Side-chain swaps in a minibinder against the exodeoxyribonuclease 7 small subunit

The binder covers a long, mostly helical surface on the small subunit of exodeoxyribonuclease 7 from Alphaproteobacteria. Hydrophobic side chains run along this surface, bordered by glutamates and lysines, and at one end it gives way to a loop.

Target sequence: MTKPETSPLPENFEQAMGELETIVRQLESGQDSLENSISLYERGIQLKKYCENQLEDAQMKIEKLTFDALGAPAKSETLK

Starting design, a helical minibinder of 76 residues: PSVAEAEIMAEKKAAEISKLLKEKDYEKVVEELEELLNYVSDEGKKKVKEALKLAEPSKRYSKAEKALEGFEEENN

Structure prediction before any mutation:
Amino acid sequence: MTKPETSPLPENFEQAMGELETIVRQLESGQDSLENSISLYERGIQLKKYCENQLEDAQMKIEKLTFDALGAPAKSETLK
Amino acid sequence: PSVAEAEIMAEKKAAEISKLLKEKDYEKVVEELEELLNYVSDEGKKKVKEALKLAEPSKRYSKAEKALEGFEEENN
Repeated sequence: MTKPETSPLPENFEQAMGELETIVRQLESGQDSLENSISLYERGIQLKKYCENQLEDAQMKIEKLTFDALGAPAKSETLK
Repeated sequence: PSVAEAEIMAEKKAAEISKLLKEKDYEKVVEELEELLNYVSDEGKKKVKEALKLAEPSKRYSKAEKALEGFEEENN
């Protein structure tokens, strides 16, 4: 059974980030058994993938907002 | 800077931000967005602030990702 990745996905980005940060703190503590540390790391990787997917939408919005902030005329318009 | 110089700087920073987003360097994205505030109109500042709100969770992500990679290399 190498599929702890079937653990429930988080409900939103904030929950995923909070859980990921908790996992990092637990791994840094060094108090977990080897088996638990492996499980925590695997969950961390799952949360990483979830967050990356959520961030792709945010990336697009950030880029759009950045260019919109310039007053977004047609860029590089040669004077024709 | 003059208005024209501010527009040129803002355009350069927007292009840099687009590049940093593709590189997923969200810490630098936040830094560049904060600097962009100095080169845009009041209406532009509203949009940059909105972008900063979206980028802050990405910055948290980058820190957590680095910690996860460091954990593999250091102790376990």

The binder's third helix supplies most of the interface, while its first helix meets the target from Gln59 to Leu70. All structures here are computed, and every binding outcome is inferred from them rather than measured.

1. The A14V swap is predicted to be neutral for binding. In the binder's first helix, Ala14 rests against the target's Phe67 and Leu70. Valine keeps Leu70 and trades Phe67 for Thr66, so the extra carbon seems to rearrange the contacts without much net gain. The starting design remains the running best.

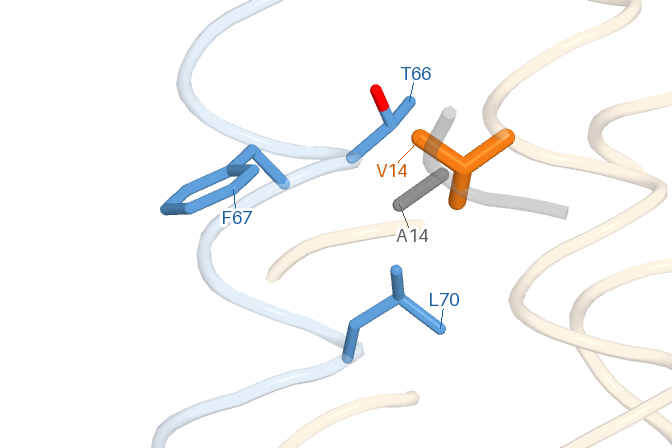
A14V, with the old side chain in gray, the new one in orange, and target residues Thr66, Phe67 and Leu70 in blue. The close-ups each come from a single predicted structure, whose polar contacts are dashed; a bond that most other predictions lack is treated as absent in the text.

2. S58L improves predicted binding. Ser58, in the binder's third helix, only grazes the target's Leu55, whereas leucine settles against both Leu55 and Ile62. A small polar side chain was facing a hydrophobic patch, and the longer aliphatic one probably buries it better. This variant becomes the running best.

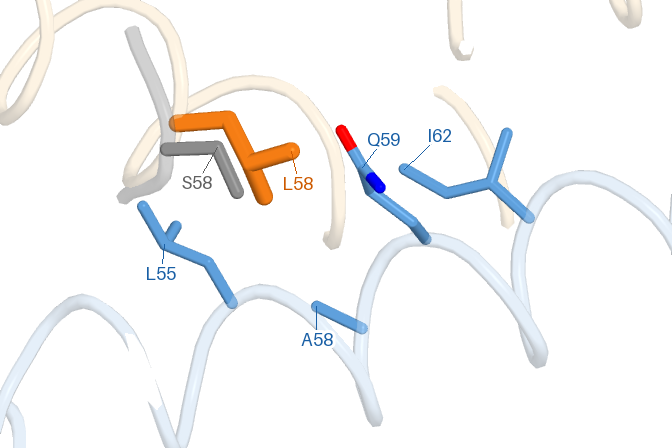
S58L with target residues Leu55, Ala58, Gln59 and Ile62.

3. For E7P, the computed binding outlook is likely neutral. Neither glutamate nor proline makes lasting contact with the target from this spot early in the binder's first helix. Proline can disturb a helix, but no cost to the interface is apparent. The swap is not kept.

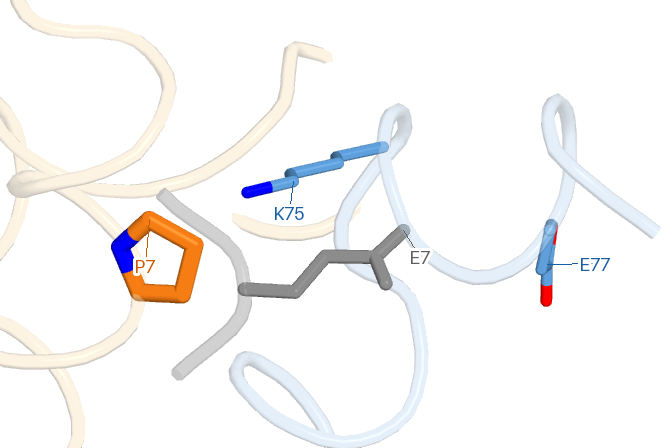
E7P with target residues Lys75 and Glu77.

4. In the modelled complex, L21H is an affinity-neutral change. Leu21, in the binder's first helix, lies against the target's Gln59, Ile62 and Glu63, and histidine retains only Gln59. Elsewhere, binder Leu54 picks up target Ala58, while binder Tyr61 loses its hydrogen bond to target Glu52. The interface apparently tolerates this exchange, and the running best keeps leucine.

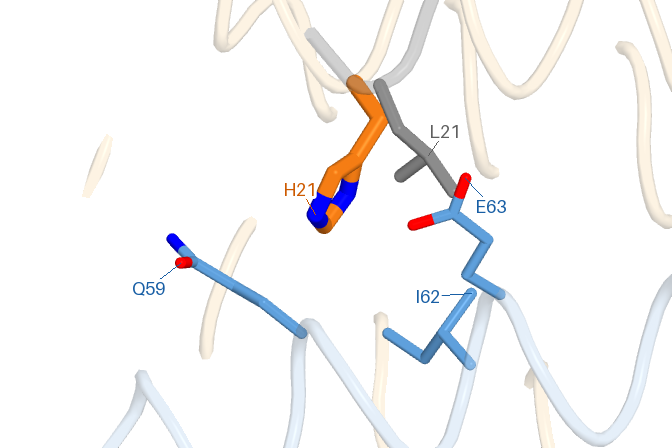
L21H with target residues Gln59, Ile62 and Glu63.

5. For the K24T variant, the predicted strength of binding persists. Lys24 sits in a binder loop and merely brushes the target's Gln59, and threonine finds no steady partner. There seems to be little to lose here, and the running best is unchanged.

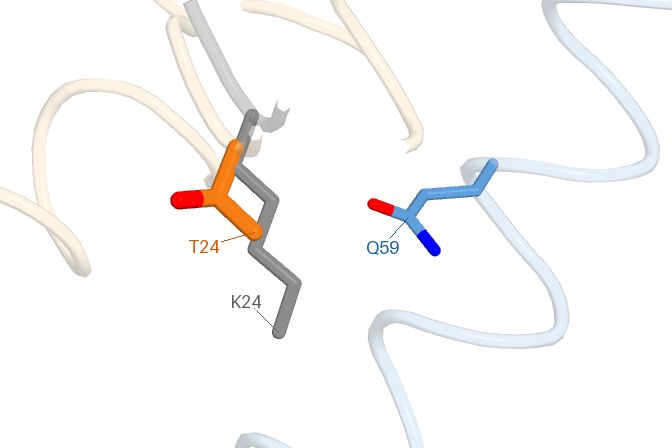
K24T with target residue Gln59.

6. The A10V swap is expected to be neutral for binding. Ala10, in the binder's first helix, hardly reaches the target's Leu70, while valine meets Ala69, Leu70 and Pro73. Backbone hydrogen bonds also form from binder Tyr39 and Ser41 to target Ala74 and Ala72, respectively. Binder Ala14 and Lys47 each give up some packing, however, which may offset the gains. Alanine stays.

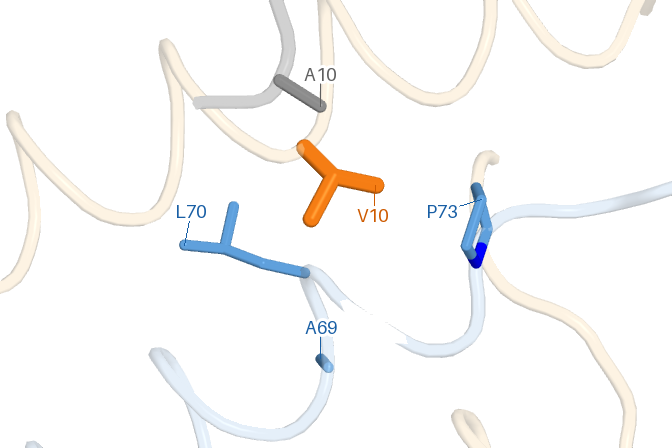
A10V with target residues Ala69, Leu70 and Pro73.

7. P57K improves predicted binding by a large margin. Pro57, in the binder's third helix, touches the target's Phe13, and lysine reaches Leu55 as well. An unfavorable approach between binder Glu65 and target Glu52 disappears, but so do binder Tyr61's hydrogen bond to Glu52 and binder Glu11's contact with target Leu70. These changes alone hardly explain so large a gain. Removing proline may let the helix form more regularly, and a positive charge should suit the acidic surface nearby. The new running best carries S58L/P57K.

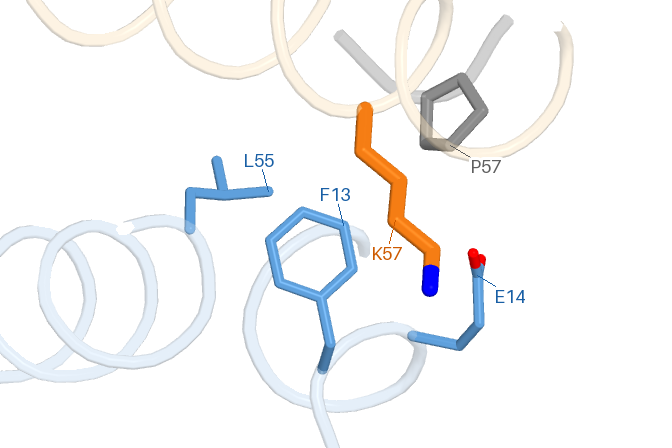
P57K with target residues Phe13, Glu14 and Leu55.

8. In the modelled complex, L21Y is an affinity-reducing change. Tyrosine stays against the target's Gln59 and hydrogen-bonds to its backbone, but gives up leucine's contacts with Ile62 and Glu63. Histidine lost those too without penalty, albeit in an earlier design, so the trouble may lie in accommodating the larger ring. Leucine is retained.

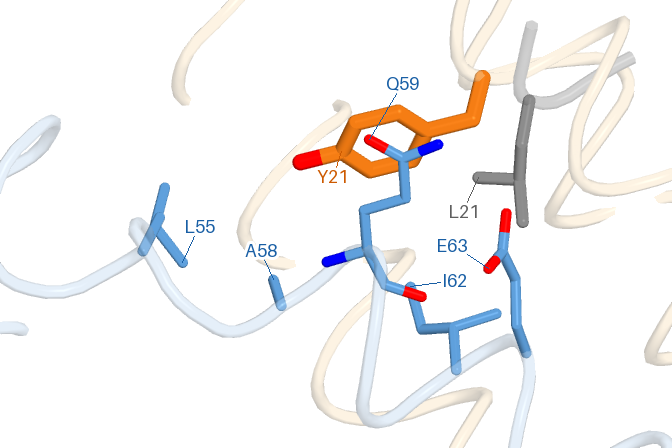
L21Y with target residues Leu55, Ala58, Gln59, Ile62 and Glu63.

9. For the G44V variant, the computed strength of binding shrinks. Gly44, early in the binder's third helix, is in glancing contact with the target's Ala69 and Ala72, and valine presses against Ala69. The contacts show no obvious cause for the decline. A branched side chain may crowd a place where the chains approach closely, and the swap is dropped.

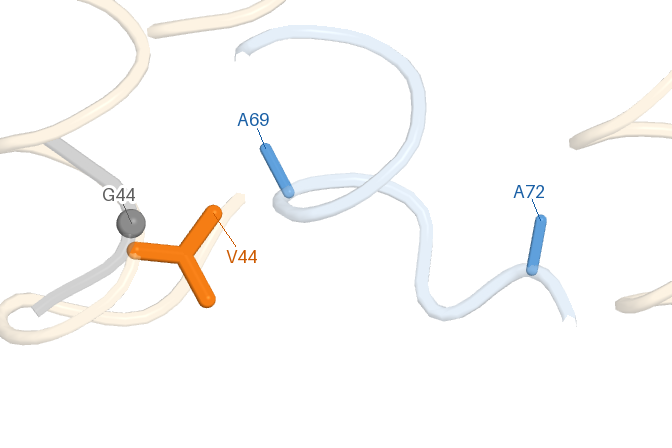
G44V with target residues Ala69 and Ala72.

10. The S41E swap is neutral for predicted binding. Ser41, in the loop before the binder's third helix, touches the target's Pro73, while glutamate holds no stable contact. That suggests the serine side chain contributes little at this edge of the site. The running best stands.

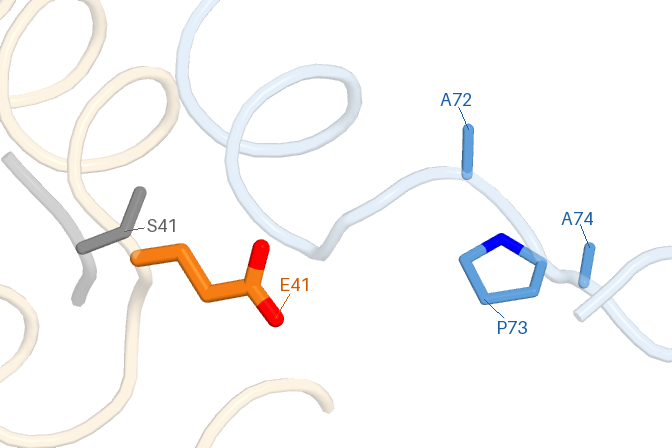
S41E with target residues Ala72, Pro73 and Ala74.

11. L68W is predicted to improve binding. Late in the binder's third helix, Leu68 lies against the target's Val24, Tyr41, Gly44 and Lys48. Tryptophan gives up Val24, keeps the others and adds Leu20, Leu27 and Ile45. Its broad ring plausibly fills the space over Gly44, which has no side chain, better than leucine can. Binder Tyr61 also gains contact with target Leu20 and hydrogen bonds to Lys48 and Glu52, though binder Glu65 and Ala67 lose some packing. The running best is now S58L/P57K/L68W.

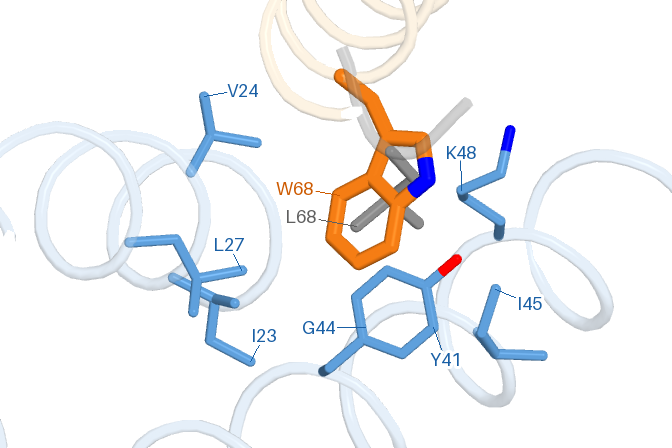
L68W with target residues including Val24, Leu27, Tyr41, Gly44, Ile45 and Lys48.

12. For K47N, the modelled binding outlook is likely neutral. Lys47, in the binder's third helix, lies along the target's Leu65, Asp68 and Ala69, and the shorter asparagine loses Asp68. A positive charge beside that aspartate therefore appears dispensable. With nothing gained, lysine stays.

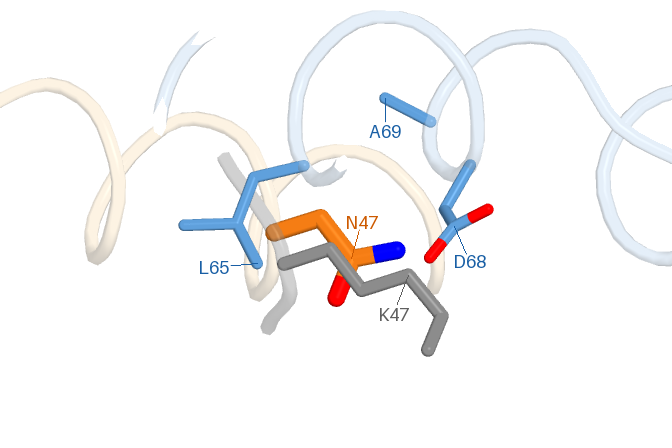
K47N with target residues Leu65, Asp68 and Ala69.

13. In the computed complex, K47Y is an affinity-neutral change. Tyrosine keeps all of lysine's partners and extends to the target's Ala72, but binder Val40 and Glu43 lose their contacts with target Ala69 and Ala72, respectively. The ring seems to take over surface its neighbors already covered, and it is not carried forward.

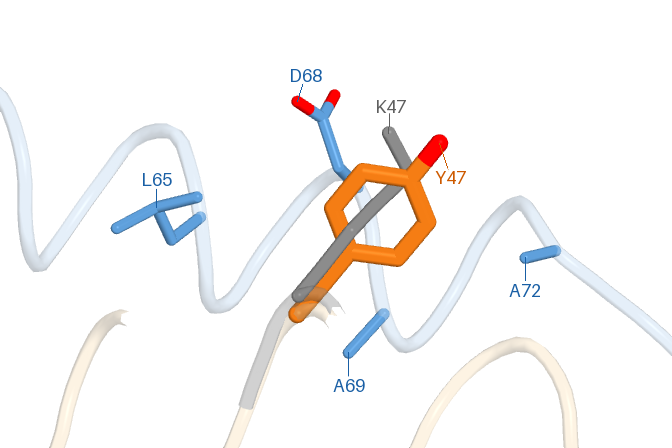
K47Y with target residues Leu65, Asp68, Ala69 and Ala72.

14. For the V3A variant, the expected strength of binding holds steady. Neither valine nor alanine engages the target consistently from the start of the binder's first helix. Binder Glu43 loses touch with target Ala72 at no evident cost, and the running best is unchanged.

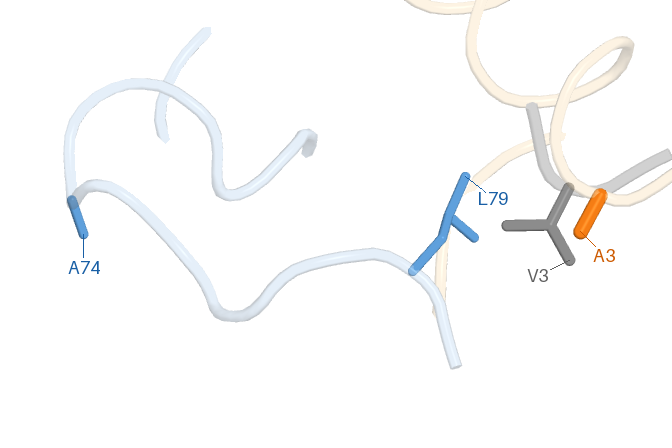
V3A with target residues Ala74 and Leu79.

15. The Y61H swap hurts predicted binding. From the binder's third helix, Tyr61 nestles among the target's Met17, Leu20, Lys48, Cys51, Glu52 and Leu55, hydrogen-bonding to Lys48 and Glu52. Histidine loses those bonds and no longer touches Leu20 or Lys48, probably because it lacks tyrosine's reach and hydroxyl. A salt bridge from binder Glu65 to target Lys48 appears but apparently does not compensate. Tyrosine is kept.

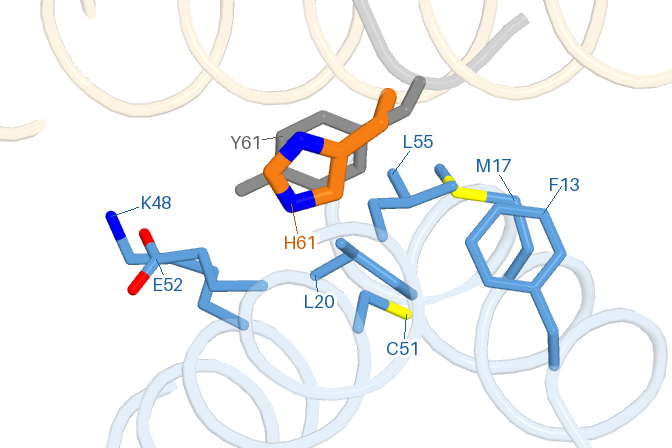
Y61H with target residues including Met17, Leu20, Lys48, Cys51, Glu52 and Leu55.

16. R60K weakens modelled binding. Arg60, also in the binder's third helix, lies against the target's Met17 and Glu21 and forms a salt bridge with the latter. Lysine keeps only Met17, while farther off binder Ser18 gains packing against target Glu63. Since the charge is the same, arginine's length and broad guanidinium group are the likely advantage. Arginine stays.

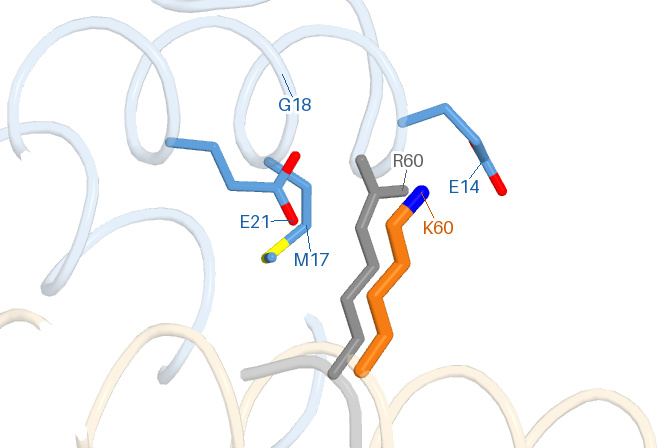
R60K with target residues Glu14, Met17, Gly18 and Glu21.

The best design overall is S58L/P57K/L68W. It is predicted to bind far better than the start, and its interface is modelled with confidence.

Final sequence: PSVAEAEIMAEKKAAEISKLLKEKDYEKVVEELEELLNYVSDEGKKKVKEALKLAEKLKRYSKAEKAWEGFEEENN

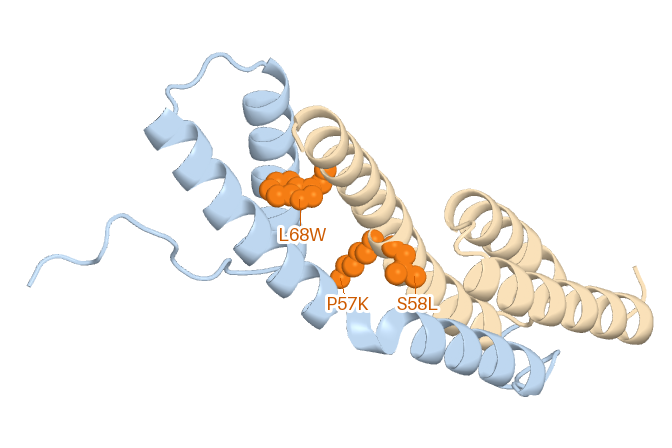
The whole final complex, with the target in pale blue, the binder in pale orange and the side chains that differ from the start as orange spheres.

The predictions favor a binder whose third helix covers the target's hydrophobic stripe and pairs with the charges along its border. Binder position 58 suits an aliphatic side chain facing target Leu55, and position 68 a large aromatic over target Gly44. Position 61 favors tyrosine, which combines packing with hydrogen bonds to target Lys48 and Glu52, and position 60 favors arginine, which reaches target Glu21. At position 57, lysine does much better than proline, and in the final model it touches target Phe13 and forms a salt bridge with Glu14. Binder Tyr26, Ala51, Leu54, Phe71 and Glu72 also line the interface, though their importance is untested.

The swaps tried at binder positions 3, 7, 10, 14, 24, 41 and 47 make little predicted difference, even where they add contacts. What the predictions disfavor is added bulk in the form of valine at 44 or tyrosine at 21, and shorter replacements for Arg60 and Tyr61 that give up their polar partners on the target.